Mutating an antibody Fv against a Planctomycetales transport-associated protein

The target is a transport-associated protein from Planctomycetales, possibly a single domain of it, and the binder is an antibody Fv. All structures and binding effects described here are inferred by computation, not observed in experiments.

Target sequence: MEALAPACALVDHVHGLLSQSPHIAPRDLQVIADEGAVRLHGTVGSFFQKQMAQELLRRVDGVERIENLLQVNW

Starting design: VH: EVQLVESGGGLVQPGGSLRLSCAASEFTLSDYFMSWVRQAPGKGLEWVSVIIDEDSTYYADSVKGRFTISRDNSKNTLYLQMNSLRAEDTGVYYCARQGYPGFEYWGQGTLVTVSS VL: DIQMTQSPSSLSASVGDRVTITCQASQDIRYDLNWYQQKPGKAPKLLIFDADRLQTGVPSRFSASGSGTDFTFTISSLQPEDIATYYCHQHDIYSSTFGQGTRLEIK

The two are predicted to dock like this:
């Protein structure tokens, strides 16, 4: 089993935080990190959920910048 | 198109109260974070308050304890209840829709004047 | 509260000039900074978000850079319609703070 890079550990943490949040409930969530730059893909049910994902990640250590590409499925 | 229309501004004495309204059209207000931002005459912008949902509201230190942000989803309207008004609360009050990437939509503003 | 300090407070420049405005945060805000344009009698307009990303429909002569505490906004070739006041804004639900503004005039 290979040791995970620091970016992979951040990816796992962010993915867990968003997937387990009762406020967001994303579908097909994909998290990509390059050092502290995090990019989000996936589907959420509202613009509220998209913005909530943004605000939760602002509080995560190691996240320096967020590109929020979550799609809102109406 | 998205529209935000503020109303309820006016002249009030120090210590008085005023309730501002912001009617939203072409979007559901509860689907977004909503903020109030104010601007004193000839001065810069100052964020006042945000509502995320009925249980999650935040305020600038300058208005904490005096102002209350709220909304009525059946009327698609945002409110700002302003109590214990002071001269430094004078300004134009904007409602703004907060989202990614930021405050993309603003109303035209409503003027509040706090003067003896 | 985070303090946002803009420089200069006002600026006069000629059409075609390169204009630079700076913004300094009192603490590290990473990339959580936007730039707004406000013309007299109008609501502000979002130009740049996340420190350096240009909003859709905004002319390419506008750009910005920076992170942490020091941020720069640039108009590469000033146009007459760029007369406005420009604000930086730290956007966070707990400490949303605008700079004091920079008034830009044409000579």
């Amino acid at each position: 089993m290979e040791a995970l890079a620091p970016a992979c550990a951040l990816v796992d943490h962010v993915h867990g935080l968003l997937s387990q949040s009762p406020h967001i409930a994303p579908r097909d969530l994909q998290v990509i990190a390059d050092e502290g730059a995090v990019r989000l893909h996936g589907t959420v049910g509202s613009f509220f959920q998209k913005q909530m994902a943004q605000e939760l990640l602002r509080r995560v250590d190691g996240v320096e910048r967020i590109e929020n590409l979550l799609q809102v499925n109406w | 198109e998205v529209q935000l229309v503020e109303s309820g501004g006016g002249l009030v004495q120090p210590g008085g109260s005023l309730r501002l309204s912001c009617a939203a059209s072409e979007f559901t207000l509860s689907d977004y974070f909503m903020s109030w931002v104010r601007q004193a005459p000839g001065k810069g912008l100052e964020w006042v308050s945000v509502i995320i949902d009925e249980d999650s509201t935040y305020y600038a230190d300058s208005v904490k304890g005096r102002f209350t942000i709220s909304r009525d989803n059946s009327k698609n309207t945002l409110y700002l209840q302003m109590n214990s008004l002071r001269a430094e609360d004078t300004g134009v009050y904007y409602c703004a829709r907060q989202g990614y990437p930021g405050f993309e939509y603003w109303g035209q503003g409503t003027l509040v004047t706090v003067s003896s | 509260d985070i303090q946002m300090t803009q420089s200069p407070s006002s600026l006069s420049a000629s059409v075609g000039d390169r204009v630079t405005i700076t913004c300094q945060a009192s603490q590290d805000i990473r990339y959580d900074l936007n730039w707004y344009q406000q013309k007299p009698g109008k609501a502000p307009k979002l130009l740049i978000f996340d420190a350096d990303r240009l909003q859709t429909g905004v002319p390419s002569r506008f750009s910005a850079s920076g992170s942490g505490t020091d941020f720069t906004f640039t108009i590469s070739s000033l146009q007459p319609e760029d007369i406005a006041t420009y604000y930086c804004h730290q956007h966070d639900i707990y400490s949303s703070t605008f700079g004091q503004g920079t008034r830009l005039e044409i000579k």

Numbering runs sequentially along each chain rather than following an antibody scheme. The starting heavy chain lies against a helical stretch of the target. Heavy Y32 touches target F47, heavy D31 and I52 meet target F48, and heavy F33 covers target F48, Q51, M52 and E55. Heavy Y100 rests against target Q54 and N68, with a backbone hydrogen bond to target Q51.

The light chain faces a more charged patch. Light D32 forms a salt bridge with target R58, light D52 forms one with target R65, and light R30 hydrogen-bonds to the backbone of target R58 and V63. Each trial mutates the working design, meaning the best so far, and is compared with it.

Trial 1. With heavy Y100->L + light R30->W in place, predicted binding is weaker. No reliable pose emerges, so the new contacts are unknown. Tryptophan may be a poor substitute for an arginine that bonds to the target backbone, but either mutation could be responsible.

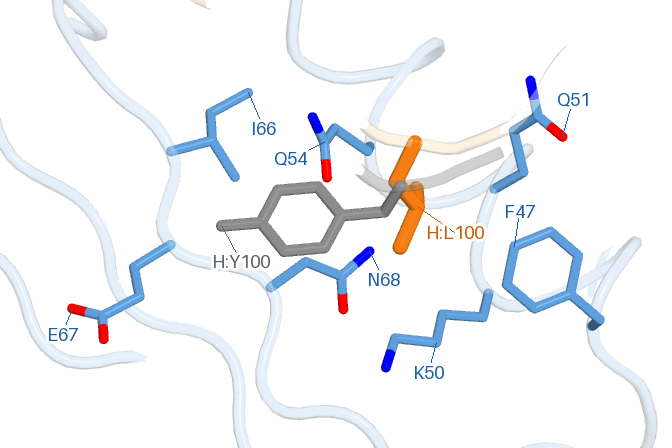
Heavy Y100->L near target Q51, Q54 and N68, with the old side chain gray, the new one orange and target residues blue. Here and below, any dashes link polar atoms that lie close in one sampled model; the text counts only contacts that most of the models share.

Trial 2. Flag on heavy Y32->F + heavy F33->Y: a large predicted affinity loss. Again the pose is uncertain. One ring loses a hydroxyl beside target F47, while the other gains one where it lay against target F48 and M52, perhaps too snug a site for it.

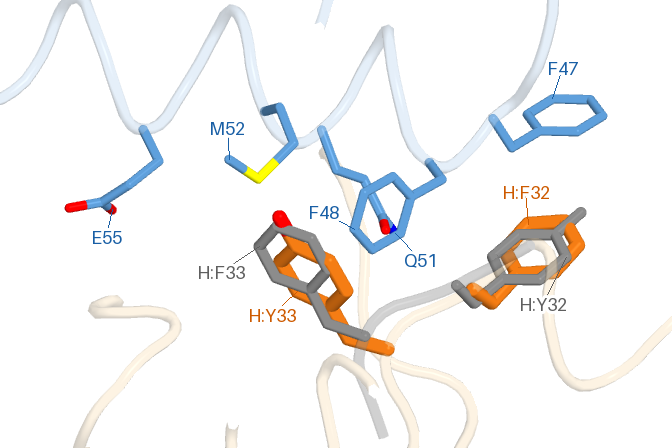
Heavy Y32->F and F33->Y near target F47, F48 and M52.

Trial 3. Bearing heavy Y100->L + heavy P101->D, the binder is predicted to bind much more strongly. Heavy L100 nestles against target F47, K50, Q51 and Q54, and its backbone bonds to target Q54. Heavy D101 makes no lasting contact, but heavy G99 gains a backbone hydrogen bond to target Q51, and light D50 a salt bridge with target R65. Leucine may fit the helix better once removing proline frees the loop. Both mutations enter the working design.

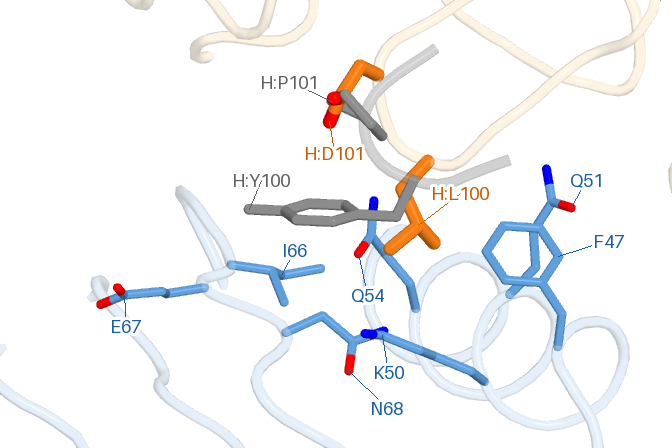
Heavy Y100->L and P101->D near target F47, K50, Q51 and Q54.

Trial 4. Put simply, heavy Y32->N + light D92->F leaves the modelled grip about as tight as before. Heavy N32 only grazes target F47. Light position 92 trades a salt bridge with target R59 for packing and a backbone hydrogen bond to that residue. Nearby gains and losses may cancel, and the working design stays.

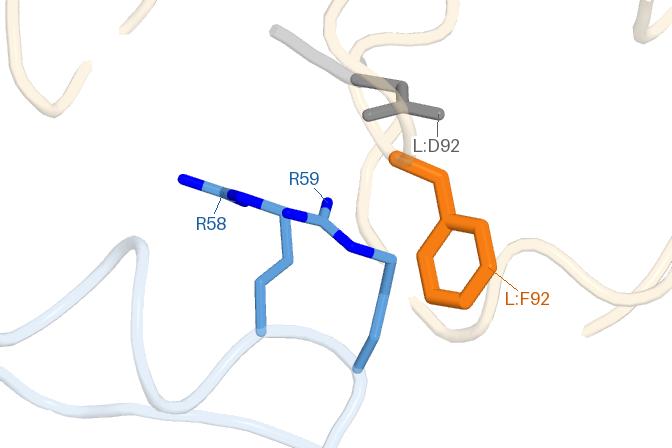
Light D92->F beside target R58 and R59.

Trial 5. For predicted binding, heavy D53->L + light R30->Y is very harmful. The Fv adopts a different pose. Light Y30 lies against target F47, away from the target backbone that arginine held at R58 and V63. Heavy position 53 remains marginal, brushing target L56 instead of F48. Losing the arginine's anchor may explain the shift.

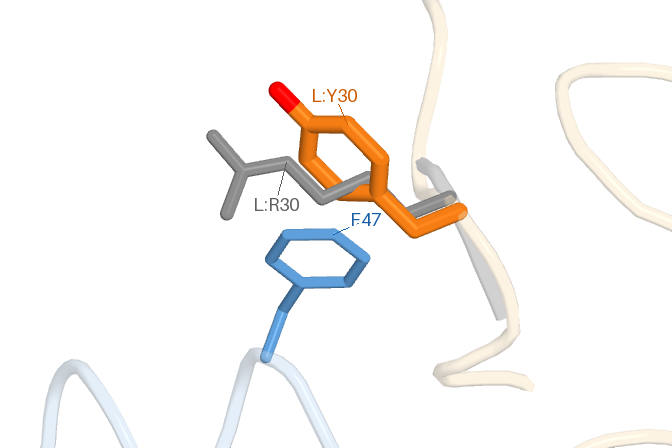
Light R30->Y near target F47, with the old binder laid onto the new pose.

Trial 6. With light D32->S + light D52->T in place, computed binding is far weaker. Light S32 retains a hydrogen bond to target R58, while light T52 hardly reaches target R65. Both arginines lose a salt bridge, which probably accounts for the drop.

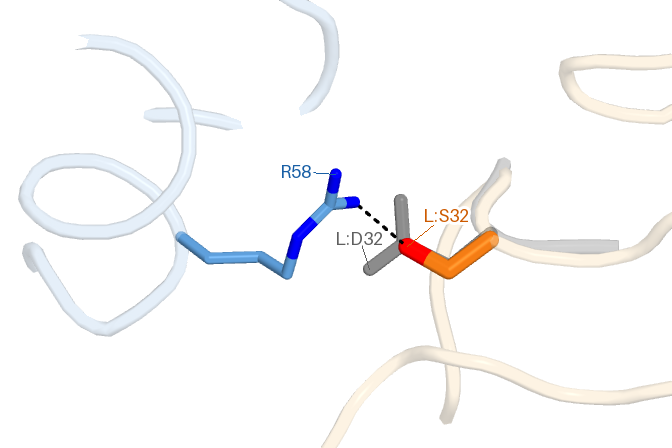
Light D32->S beside target R58.

Trial 7. Flag on heavy F33->L + light R53->D: a large expected affinity loss. Heavy L33 still meets target F48 and Q51 but no longer M52 or E55. Light D53 replaces a like-charge encounter with a salt bridge to target R65, yet light D50 loses its own. The bridge seems merely to move, while the heavy chain gives up packing.

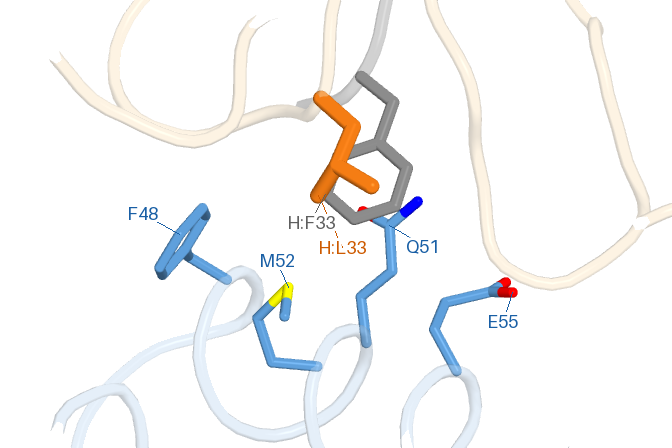
Heavy F33->L near target F48, Q51, M52 and E55.

Trial 8. Bearing heavy L100->Y + light Y31->W, the binder is expected to bind far less strongly. No dependable pose is found. Restoring tyrosine may undo leucine's fit against the target helix, though the larger ring beside target R65 could also contribute.

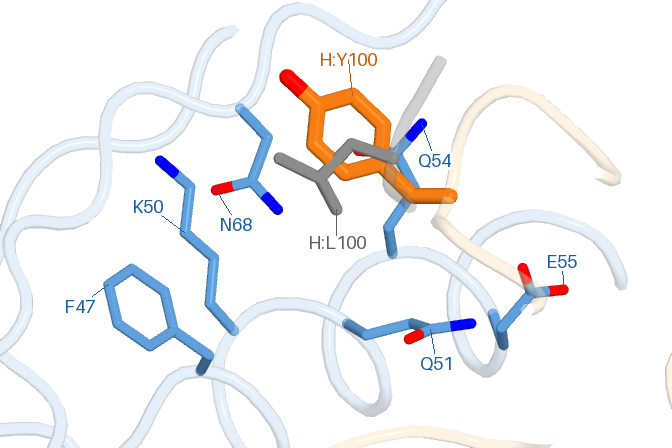
Heavy L100->Y near target F47, K50, Q51 and Q54.

Trial 9. Put simply, heavy Y32->E + light D92->T makes the predicted hold much looser. The mutations put a charge where a ring met target F47 and remove the acid paired with target R59. Both could be costly, but without a trustworthy pose the cause is unresolved.

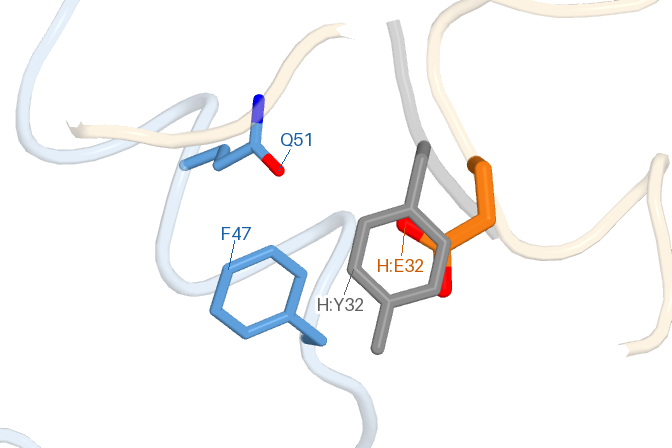
Heavy Y32->E near target F47 and Q51.

Trial 10. For modelled binding, light D52->G + light R53->F is strongly detrimental. Light F53 lies against target R65, but light G52 loses contact, and light D50 switches its salt bridge from target R65 to R58. An aromatic neighbor apparently cannot make up for the departed acids.

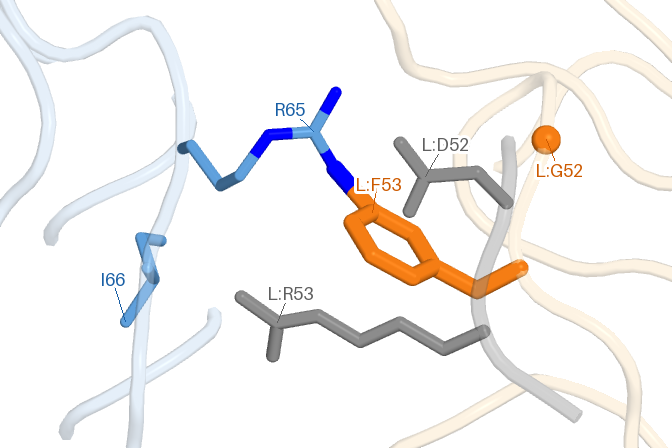
Light D52->G and R53->F near target R65 and I66.

Trial 11. With light Y31->N + light Y94->F in place, predicted binding falls sharply. Light N31 still touches target R65, while light F94 slips almost clear of target R59. Light D50 loses both its backbone hydrogen bond and its salt bridge to target R65, so the damage may be partly indirect.

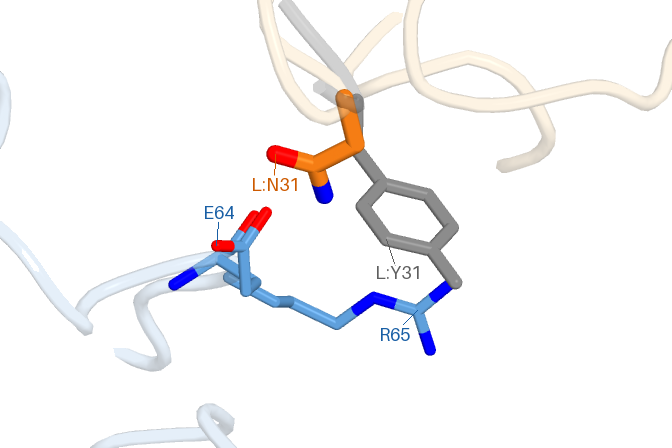
Light Y31->N beside target E64 and R65.

Trial 12. Flag on heavy F33->R + light R53->H: a steep computed affinity loss. No convincing pose results. Histidine should ease repulsion with target R65, so suspicion leans toward placing a charged arginine against the nonpolar target F48 and M52.

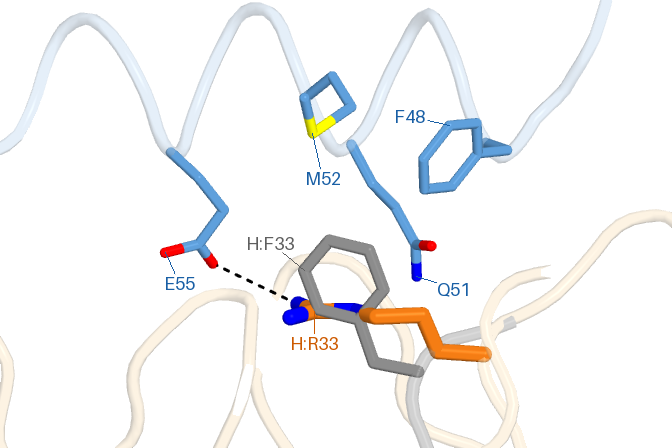
Heavy F33->R near target F48, Q51, M52 and E55.

Trial 13. Bearing light R30->K + light H91->D, the binder is predicted to bind more strongly. Light K30 preserves the hydrogen bonds to the backbone of target R58 and V63. Light D91 forms a salt bridge with target R58, where histidine had leaned on that arginine and bonded to target E55. Heavy L100 adds backbone hydrogen bonds to target Q51 and R58. The new charge pair is a plausible cause, though it is not tested alone. Both mutations are carried forward.

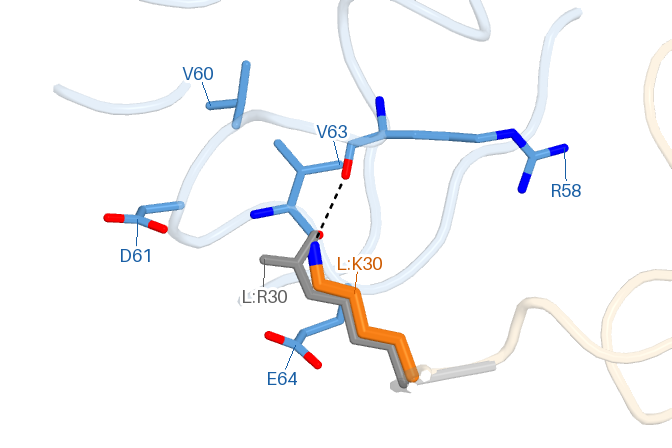
Light R30->K near target R58, V60, V63 and E64.

Trial 14. Put simply, light D32->S + light D92->F tightens the predicted hold. Light S32 exchanges a salt bridge for a hydrogen bond to target R58. Light F92 gives up the bridge to target R59 and lies against both arginines, whose flat charged groups suit an aromatic ring. Each mutation appeared earlier with another partner and no gain. Now that light D91 pairs with target R58, the neighboring acids may be dispensable. Both join the working design.

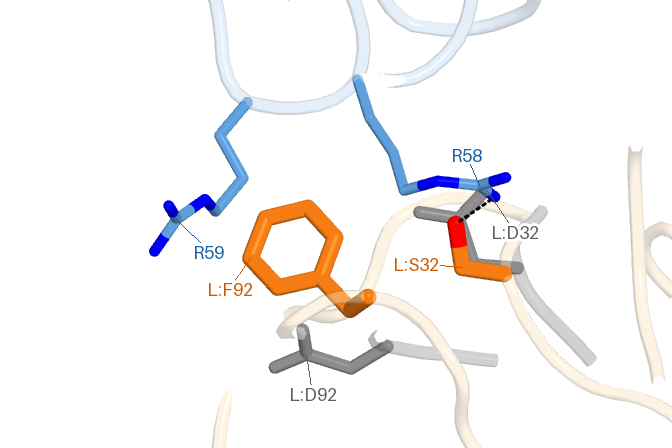
Light D32->S and D92->F beside target R58 and R59.

Trial 15. For predicted binding, heavy D31->S + heavy Y32->F makes little difference. Heavy position 31 bonds to target F48 backbone to backbone, which serine does equally well, and heavy F32 still meets target F47. This tolerance hints that heavy F33->Y was the problem in trial 2. The working design is unchanged.

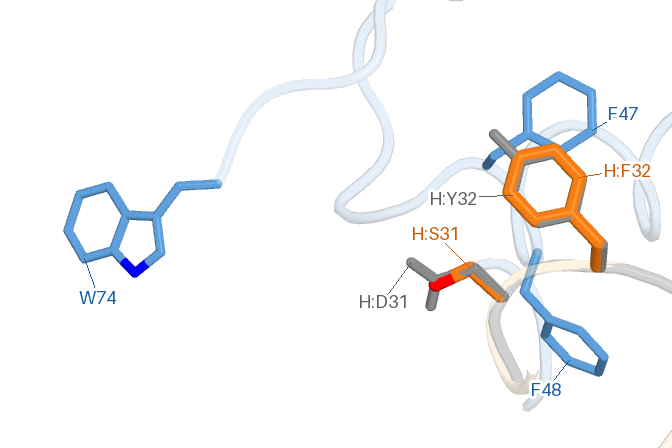
Heavy D31->S and Y32->F near target F47, F48 and W74.

Trial 16. With light D52->Y + light R53->Y in place, modelled binding is weaker. Light Y53 rests against target R65 and hydrogen-bonds to it, but light Y52 makes only glancing contact. The lost salt bridge seems to outweigh the relief from repulsion.

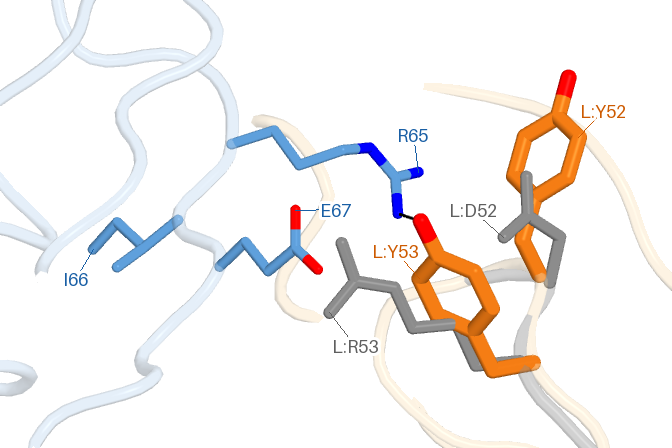
Light D52->Y and R53->Y near target R65, I66 and E67.

Trial 17. Flag on heavy F33->M + light Y31->W: a predicted affinity loss. Light W31 spreads beyond target R65 onto R58, V63, E64 and I66. However, heavy M33 lets go of target F48 and E55. Target R58 also loses its backbone bond with heavy L100 and a salt bridge that heavy D101 has by now acquired. Broader contact at one site evidently need not improve the whole.

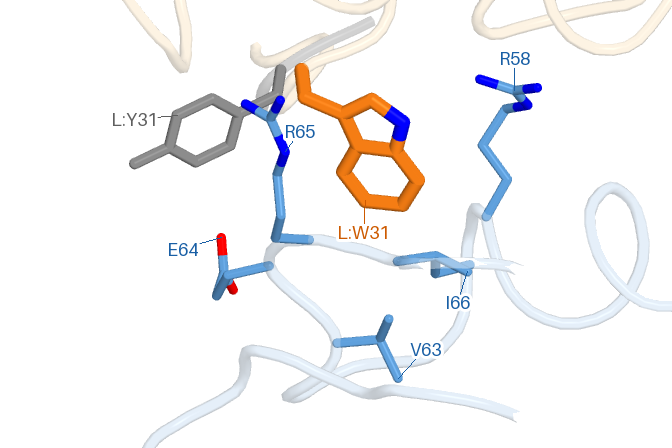
Light Y31->W near target R58, V63, E64, R65 and I66.

Trial 18. Bearing heavy F33->S + light F92->L, the binder is expected to bind much less strongly. The pose cannot be established. Both mutations remove rings, one from the patch around target F48 and the other from target R58 and R59, so lost packing is a reasonable guess.

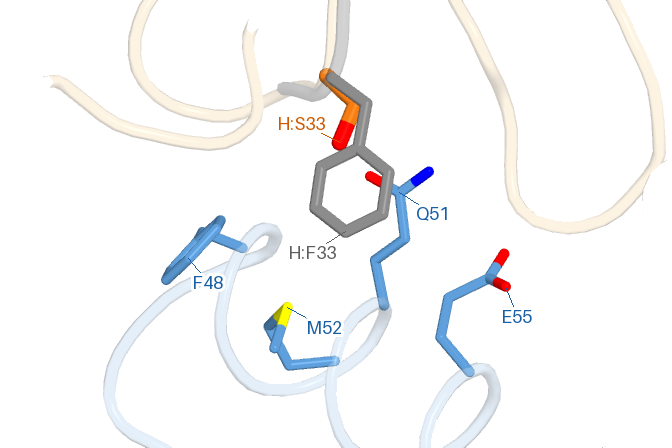
Heavy F33->S near target F48, Q51, M52 and E55.

The best design overall comes from trial 14. It carries heavy Y100->L + P101->D and light R30->K + D32->S + H91->D + D92->F. Its interface is modelled with confidence, and it is predicted to bind far better than the start.

Final design: VH: EVQLVESGGGLVQPGGSLRLSCAASEFTLSDYFMSWVRQAPGKGLEWVSVIIDEDSTYYADSVKGRFTISRDNSKNTLYLQMNSLRAEDTGVYYCARQGLDGFEYWGQGTLVTVSS VL: DIQMTQSPSSLSASVGDRVTITCQASQDIKYSLNWYQQKPGKAPKLLIFDADRLQTGVPSRFSASGSGTDFTFTISSLQPEDIATYYCHQDFIYSSTFGQGTRLEIK

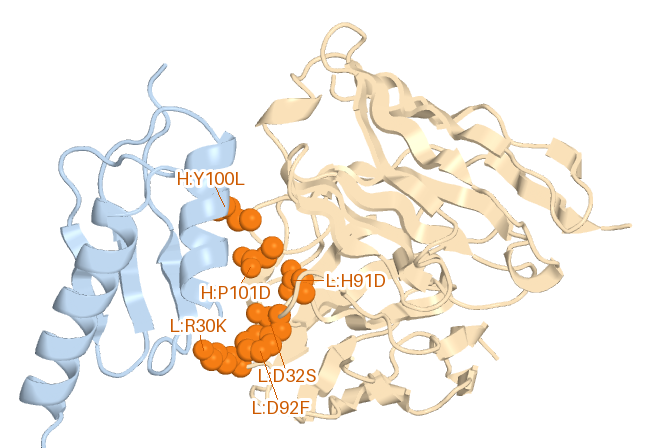
The final complex, with the target pale blue, the binder pale orange and side chains that differ from the start as orange spheres.

What does this target want? Because the mutations come in pairs, preferences at single positions remain inferences. Along the target helix from F47 to E55, the predictions favor nonpolar packing backed by backbone hydrogen bonds: phenylalanine at heavy 33, and leucine at heavy 100 with aspartate beside it at 101. Heavy 31 accepts serine, and heavy 32 accepts tyrosine or phenylalanine, with asparagine also tolerated in one pairing.

Around the target's arginines, the predictions favor well-placed acids: light D91 and heavy D101 for target R58, and light D50 and D52 for target R65. With those present, they favor a small polar serine at light 32 and an aromatic ring at light 92. Light 30 suits lysine or arginine, which can reach the target backbone near V63.

The predictions discourage replacing heavy F33, light D52 or light Y31, and putting aromatics at light 30, since every such pair fares worse. Even removing the apparent charge clash between light R53 and target R65 brings no net gain in the pairs tried, so a new contact is best judged together with what is lost around it.